Side chains at the interface of a nanobody and ribosomal protein bS18

The residue that catches my eye is an aspartate near the target's N-terminus, where the starting nanobody places an arginine, a serine and, oddly, an aspartate of its own. The target is bS18, a protein of the bacterial small ribosomal subunit. All structures and binding effects here come from computation, not measurement.

Target: MARNDQDFEHVEYVDYKDTEFLEQFTNNQGKILPRRVGDVPARVQRQITRAIKRARHLSLLPYVSDNVR

Starting nanobody: QVQLQESGGGLVQAGGSLRLSCAVSGSVFKIYNGDWYRQAPGKQRELVASLRSSRNIYYADSVKGRFTITRDNAKNTVYLQMNSLKPEDTAVYYCHAFVRSRSNPGNAYHYWGQGTQVTVSS

Predicted structure:
């Protein structure tokens, strides 16, 4: 069952420093989830993707891990 | 196997308070997002509050200053404290969470509770 469309209508921007928020959009290897899995609007997904990549570059989030447990 | 169970609803006089709980049971690894929605008879379901992270909390304008969403990670429970209740707050309240289970840890998935009735009399 997908989340309601209204959940993300009020998101104006995605903060790359809010890693707790960003983690919900990666899998257990740290890979960015496809938009369909997270069920977010395309606008928000683009911001999430950019924020995760920026956070990785700044060492706030890990890059994708090969060692999945 | 992950299940959400709402509790704490009931009948209360206007101006009163209620605290809703949404217990997430089963093989829970992590709760990323917890939300409360409500649906009154003849109306569309609306988002009431969303705890997206400790730094990213949303409230509908109709409940700002009166409702507070919180989470207790040790108990895997999301709460909605509802103060200064009004008759227009009468609705079935549903919790939703985005949860990664221990049994299928690859992705998180969406889960919904069955709802709890809140009735505010004037």
């Amino acid at each position: 069952m997908a989340r309601n469309d209204q959940d993300f209508e009020h998101v104006e921007y995605v903060d790359y420093k809010d890693t707790e928020f960003l983690e919900q959009f990666t899998n257990n290897q740290g890979k960015i989830l496809p938009r369909r899995v997270g069920d977010v609007p395309a606008r928000v997904q683009r911001q999430i993707t950019r924020a995760i990549k920026r956070a990785r570059h700044l060492s706030l989030l890990p890059y994708v891990s090969d060692n999945v447990r | 196997q992950v299940q959400l169970q709402e509790s704490g609803g009931g009948l209360v006089q206007a101006g009163g308070s209620l605290r809703l709980s949404c217990a997430v049971s089963g093989s829970v690894f992590k709760i990323y997002n917890g939300d409360w929605y409500r649906q009154a008879p003849g109306k569309q379901r609306e988002l009431v509050a969303s705890l997206r992270s400790s730094r990213n909390i949303y409230y509908a304008d109709s409940v700002k200053g009166r409702f507070t969403i919180t989470r207790d990670n040790a108990k895997n429970t999301v709460y909605l404290q509802m103060n200064s209740l009004k008759p227009e707050d009468t609705a079935v309240y549903y919790c939703h969470a985005f949860v990664r289970s221990r049994s299928n840890p690859g992705n998180a998935y969406h889960y919904w509770g069955q709802g709890t009735q809140v009735t505010v009399s004037s």

Numbering runs sequentially along each chain, not by an antibody scheme. I label the target's residues as such, and all others are the binder's. Each mutant is built on the running best, initially the starting nanobody.

According to the prediction, N33S/S53F/G106H binds the target far worse than the running best. Ser53 in CDR2 originally hydrogen-bonds to target Asp18 and rests against target Glu20 and Phe21. Asn33 in CDR1 only grazes target Asp7 and Gln24, while Gly106 in CDR3 pairs backbone to backbone with target Asn28. The mutant has no reliable placement. Phenylalanine may not suit the serine's snug polar spot, but the other substitutions could contribute.

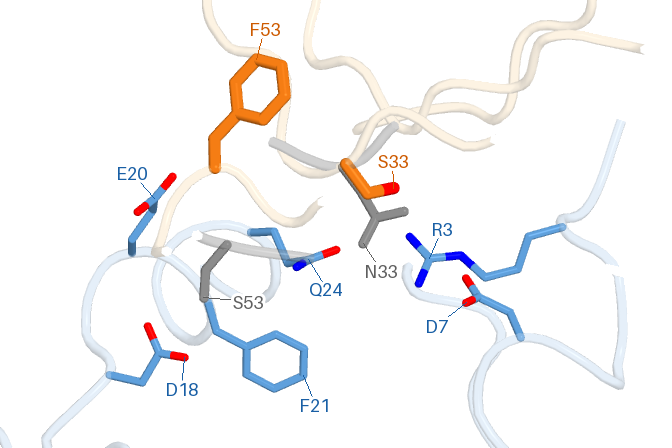
S53F and N33S overlaid on the earlier pose near target Asp7, Asp18, Phe21 and Gln24, with old side chains gray, new ones orange and target residues blue. Only one of the repeated predictions is pictured each time, with dashes for its possible hydrogen bonds; some don't hold up in repeat predictions, and the text doesn't count them.

S53W/Y58I is predicted to be a much poorer binder than the running best. Tryptophan removes the hydroxyl that Ser53 offers target Asp18, and isoleucine removes the CDR2 tyrosine that lies against and hydrogen-bonds to target His10. With no trustworthy complex to inspect, either loss is a plausible cause.

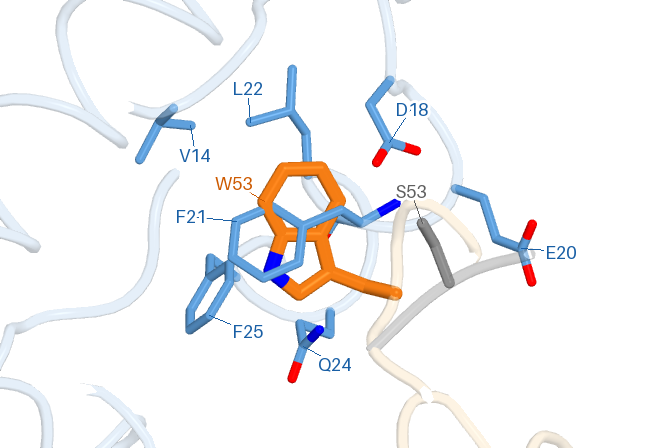
S53W overlaid on the earlier pose, beside target Asp18, Glu20 and Phe21.

With N33Y/S53G/N56H/N107T, the binder is expected to grip the target far less well. Asn33 and Asn56 make only glancing contacts beforehand, Asn107 leans on target Val37, and the new contacts are uncertain. Glycine adds no bulk, so if position 53 is responsible, crowding cannot be the whole story. The serine hydroxyl itself may matter.

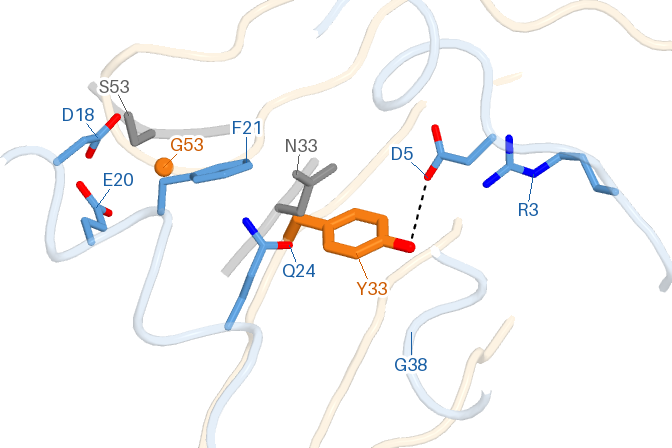
N33Y and S53G with target Asp18, Glu20, Phe21 and Gln24.

I'd call N33R/R55T neutral for predicted binding. Arg33 gains a salt bridge to target Asp7, packing against target Phe8 and a hydrogen bond to target Gln24. Framework Tyr37 also bonds to that aspartate, but Ser50 loses its hydrogen bond to it and Arg52 its salt bridge. Thr55 gives up the arginine's bond to the backbone of target Lys17. Gains and losses seem to cancel, and the starting design stays.

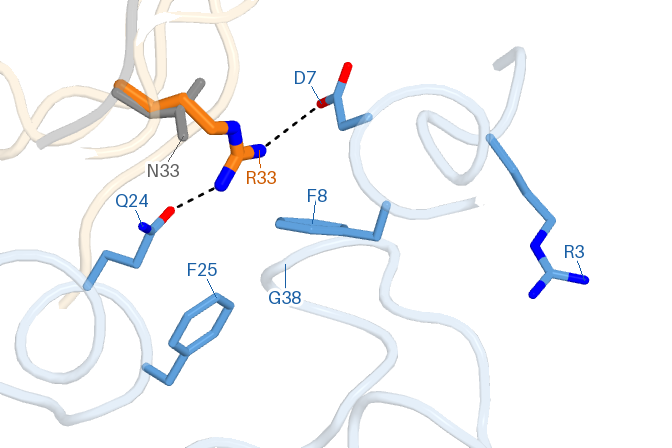
N33R with target Asp7, Phe8 and Gln24.

The prediction has D35Y/S50T/S53K/Y58H binding far worse than the running best. It removes the like-charge pairing of Asp35 with target Asp7, which sounds helpful. However, it also alters Ser50, Ser53 and Tyr58, the hydrogen-bond partners of target Asp7, Asp18 and His10. No dependable pose emerges, so any benefit of removing the charge is hidden.

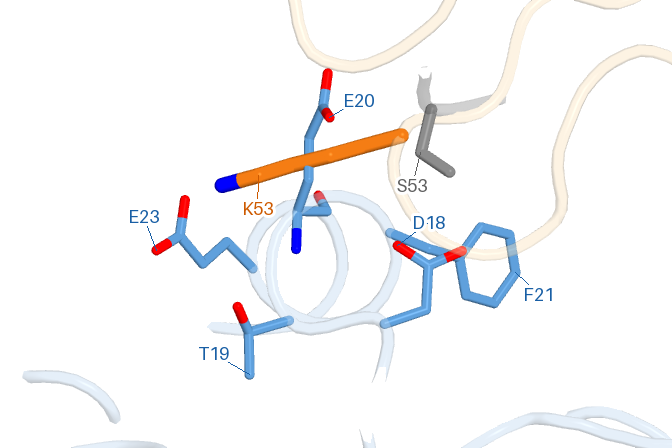
S53K overlaid on the earlier pose, near target Asp18, Glu20 and Glu23.

N33T/R52H comes out as a better predicted binder than the running best. Unlike the loosely engaged asparagine, Thr33 sits against target Phe8 and hydrogen-bonds to target Gln24 through side chain and backbone. His52 gives up the arginine's salt bridge to target Asp7 but keeps the bond to its backbone, and adds target Asp7 and Phe8 to its packing against target Val11 and Phe21. Ser50 and Tyr58 lose their hydrogen bonds. I infer that a closer fit on this partly aromatic patch outweighs the lost polar contacts. Both substitutions carry forward.

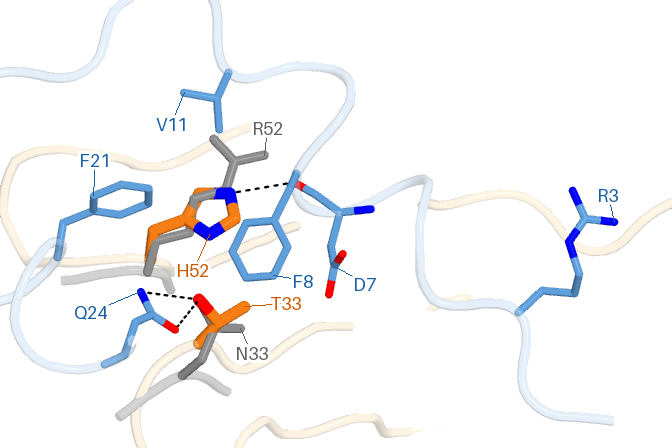
R52H and N33T with target Asp7, Phe8, Val11, Phe21 and Gln24.

With S50P/R100V, the modelled grip is far weaker. Arg100 in CDR3 hydrogen-bonds to the backbone of target Thr26 and lies along target Asn27, and valine's side chain has neither the reach nor the donors for that. Ser50 hardly meets target Asp7 now, but proline could distort its strand. The mutant cannot be placed with confidence, leaving both explanations open.

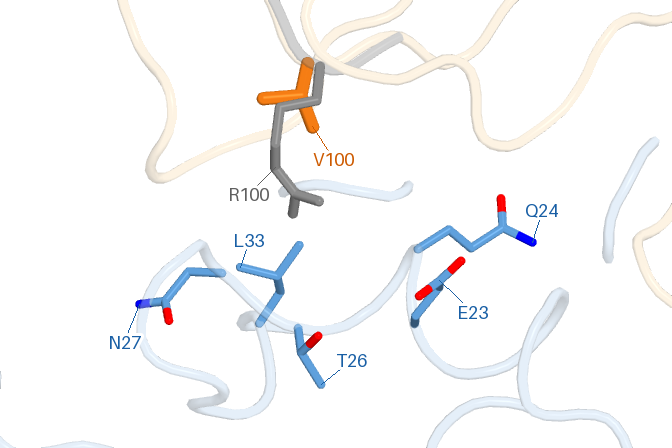
R100V overlaid on the earlier pose, near target Gln24, Thr26 and Asn27.

I'd call N56I/R100N/A108S a heavy loser for predicted binding. Asn56 and Ala108 only brush the target beforehand, which points suspicion at Arg100. Asparagine can donate hydrogen bonds but is probably too short to reach the backbone of target Thr26, though there is no reliable pose to confirm it.

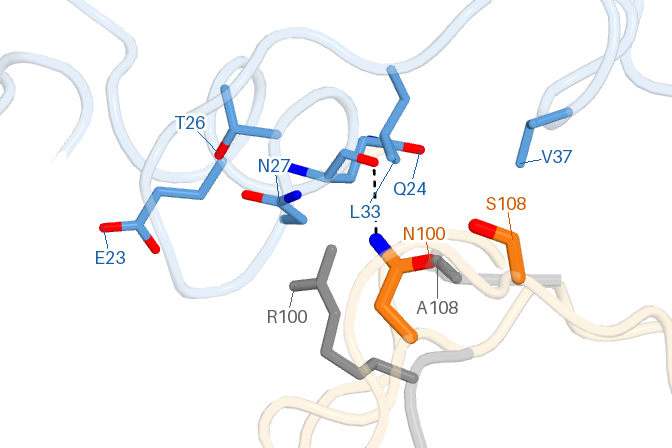
R100N and A108S with target Gln24, Thr26, Asn27 and Leu33.

According to the prediction, F98Y/N104D/G106S/H110L binds better than the running best. All four substitutions are in CDR3. Tyr98 stays against target Gln24 and trades target Gly38 for target Arg36, while position 104 has no lasting contact either way. Ser106 loses the glycine's backbone bond to target Asn28, and Leu110 loses the histidine's bonds to target Asn4, Val37 and Gly38. Elsewhere, Tyr58 regains its bond to target His10, but Thr33 and Tyr37 shed contacts. These contacts don't readily explain the gain. The whole set carries forward.

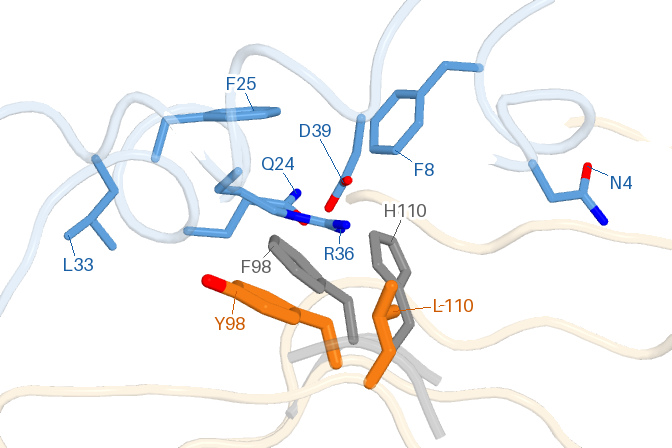
F98Y and H110L with target Asn4, Gln24, Arg36 and Asp39.

Y58W/S101T/A108G is computed to be a better binder than the running best. Trp58 lies against target His10 without the tyrosine's hydrogen bond, and position 101 still has no steady contact. Where alanine had none either, Gly108 makes a backbone hydrogen bond to target Arg35. Arg100 shifts its packing from target Asn27 to target Gln24 and adds bonds to the backbone of target Glu23 and Gln24. Glycine may let the loop settle, or the broader ring may help. All three substitutions carry forward.

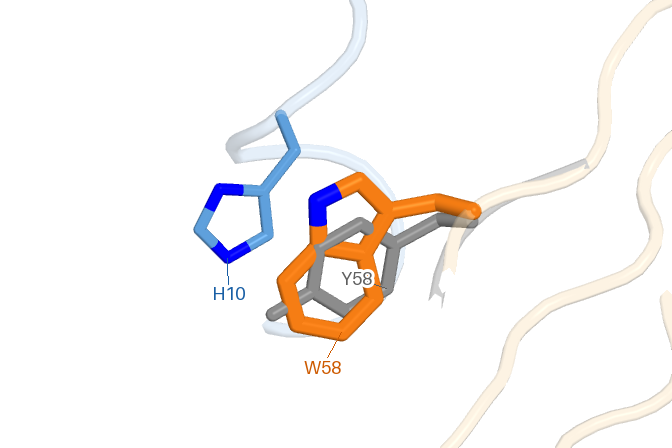
Y58W beside target His10.

With N56E/R100I/S106M, the binder is predicted to hold the target far more weakly. Isoleucine cannot reproduce Arg100's bonds to the target backbone. In the running best, Asn56 also rests on target Phe21, and Ser106 touches target Asn27 and hydrogen-bonds to target Asn28. Each substitution therefore disturbs a contact, and no convincing pose remains.

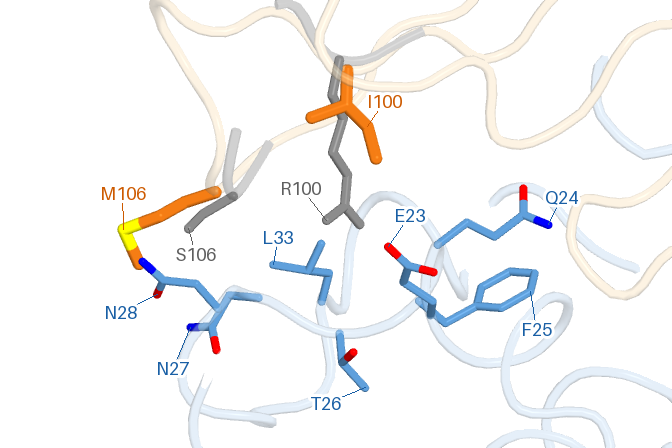
S106M and R100I overlaid on the earlier pose, near target Gln24, Thr26, Asn27 and Asn28.

I'd call S54M/G108L a loser for modelled binding. Met54 keeps the backbone bond to target Glu20 but lacks the serine's side-chain bond. Leu108 leans on target Gln24 in place of bonding to target Arg35. New contacts appear, including a bond from Tyr98 to target Asp7, but Tyr98 leaves target Gln24 and Arg36, and Asn56 leaves target Phe21. The added hydrophobic bulk apparently fails to repay what it displaces.

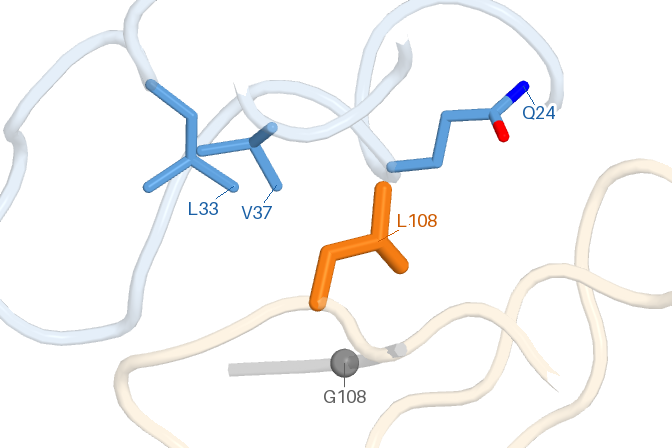
G108L with target Gln24, Leu33 and Val37.

The prediction puts binding by Y32K/R55T/W58V/R100S far below the running best. The mutant strips away the rings resting on target Glu23 and Gln24 (Tyr32) and target His10 (Trp58), shortens the side chain touching target Asp18 (Arg55), and removes Arg100. Its placement is unreliable. Losing Arg100 fits the earlier failures, although much else changes here.

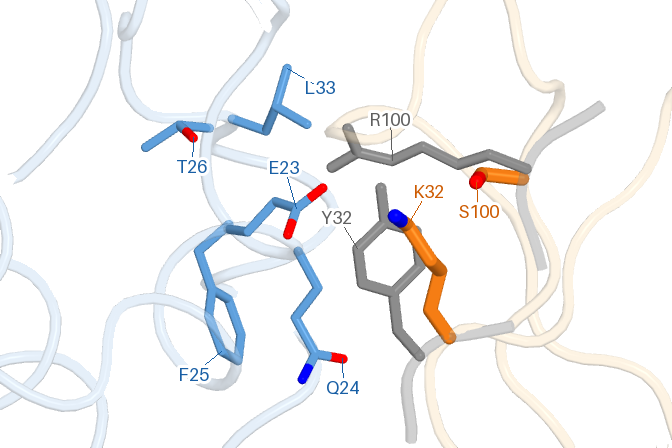
R100S and Y32K overlaid on the earlier pose, near target Glu23, Gln24 and Thr26.

K30H/R55H/R100Y is expected to be a far worse binder than the running best. Lys30 in CDR1 forms a salt bridge with target Glu23, Arg55 rests on target Asp18, and Arg100 holds the target backbone. Mostly neutral rings replace all three, and no credible complex results. Shedding positive charge probably hurts against such an acidic stretch.

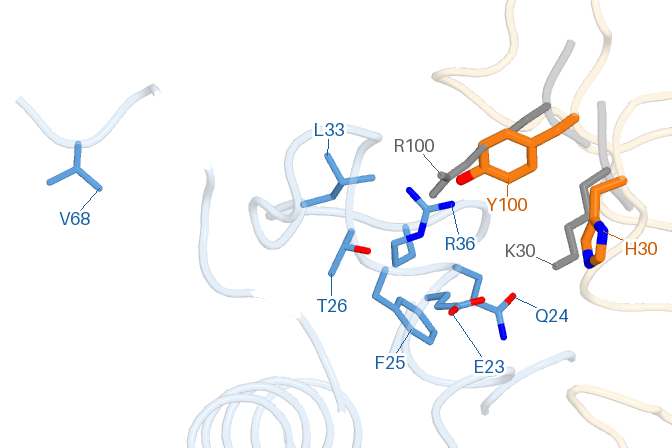
R100Y and K30H with target Glu23, Gln24 and Thr26.

With T33N/N56Y, the computed grip is weaker. Asn33 bonds to target Asp7 and touches target Phe8 but drops the threonine's bond to target Gln24. Tyr56 meets target Val11 instead of target Phe21. His52 loses its packing against target Asp7, while Leu47 gains a backbone bond to target Gln6. This fits a preference for Thr33, without separating it from the change at 56.

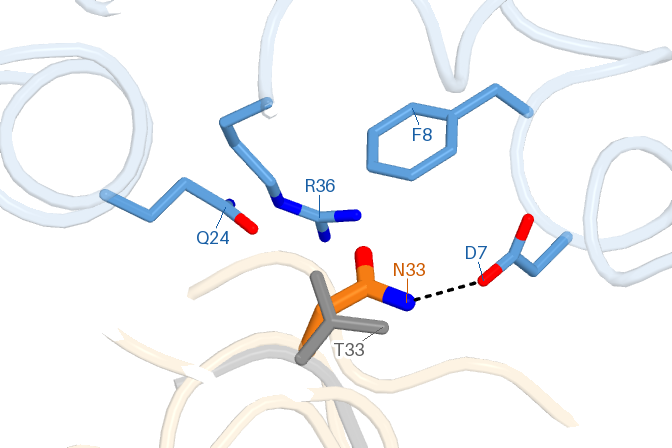
T33N with target Asp7, Phe8, Gln24 and Arg36.

I'd call T33D/S106G a big loser for predicted binding. Asp33 gains a salt bridge to target Arg36, but loses the bond to target Gln24 and brings negative charge close to target Asp7, which already has Asp35 nearby. Gly106 merely skims target Asn27 and Asn28, which the serine engages. Since earlier designs tolerate Gly106, I mainly suspect repulsion at 33.

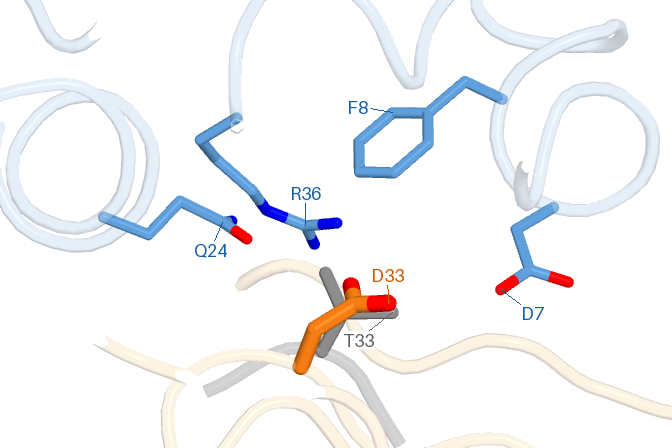
T33D with target Asp7, Phe8, Gln24 and Arg36.

According to the prediction, S53R/S54Y/G108Y binds far worse than the running best. Large side chains replace the small residues that hydrogen-bond to target Asp18, Glu20 and Arg35, and the pose becomes uncertain. Arginine at 53 looks attractive beside the target's acids, but as with lysine, fit may matter more than charge.

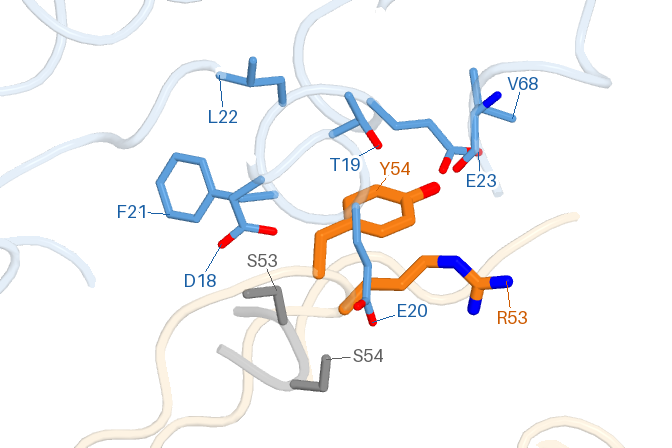
S54Y and S53R overlaid on the earlier pose, near target Asp18, Glu20 and Phe21.

The overall best is the starting nanobody with N33T/R52H/Y58W/F98Y/S101T/N104D/G106S/A108G/H110L. It is predicted to bind far better than the start, with a confidently modelled interface.

Final nanobody: QVQLQESGGGLVQAGGSLRLSCAVSGSVFKIYTGDWYRQAPGKQRELVASLHSSRNIWYADSVKGRFTITRDNAKNTVYLQMNSLKPEDTAVYYCHAYVRTRSDPSNGYLYWGQGTQVTVSS

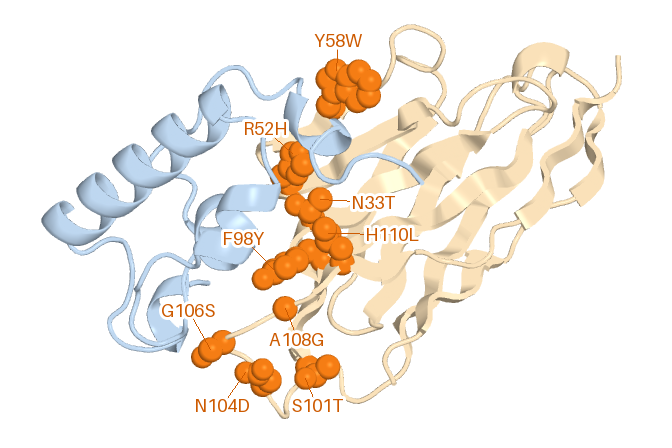
The whole final complex, with the target pale blue, the binder pale orange and the side chains that differ from the start as orange spheres.

So what does this target want? Every mutant carries several substitutions, so preferences at single positions are inferences. The predictions most consistently favor keeping Ser53, a small hydroxyl for target Asp18, and Arg100, a long donor for the backbone of target Glu23, Gln24 and Thr26. Every mutant replacing either fares far worse. Around them, the favored design keeps Lys30 and framework Arg71 paired with target Glu23 and Glu20 respectively, and Ser54 bonded to target Glu20.

The predictions also favor a compact, neutral Thr33 facing target Gln24, together with His52 against target Asp7, Phe8 and Phe21. Aromatic rings supply further packing, with Tyr32 and Tyr98 at target Gln24 and Trp58 at target His10, while small Ser106 and Gly108 bond to target Asn28 and Arg35. They disfavor bulk at 53, 54 and 108, negative charge at 33, and loss of the basic residues facing the acidic stretch. A new salt bridge is not enough in itself, since neither mutant that makes one at position 33 improves predicted binding.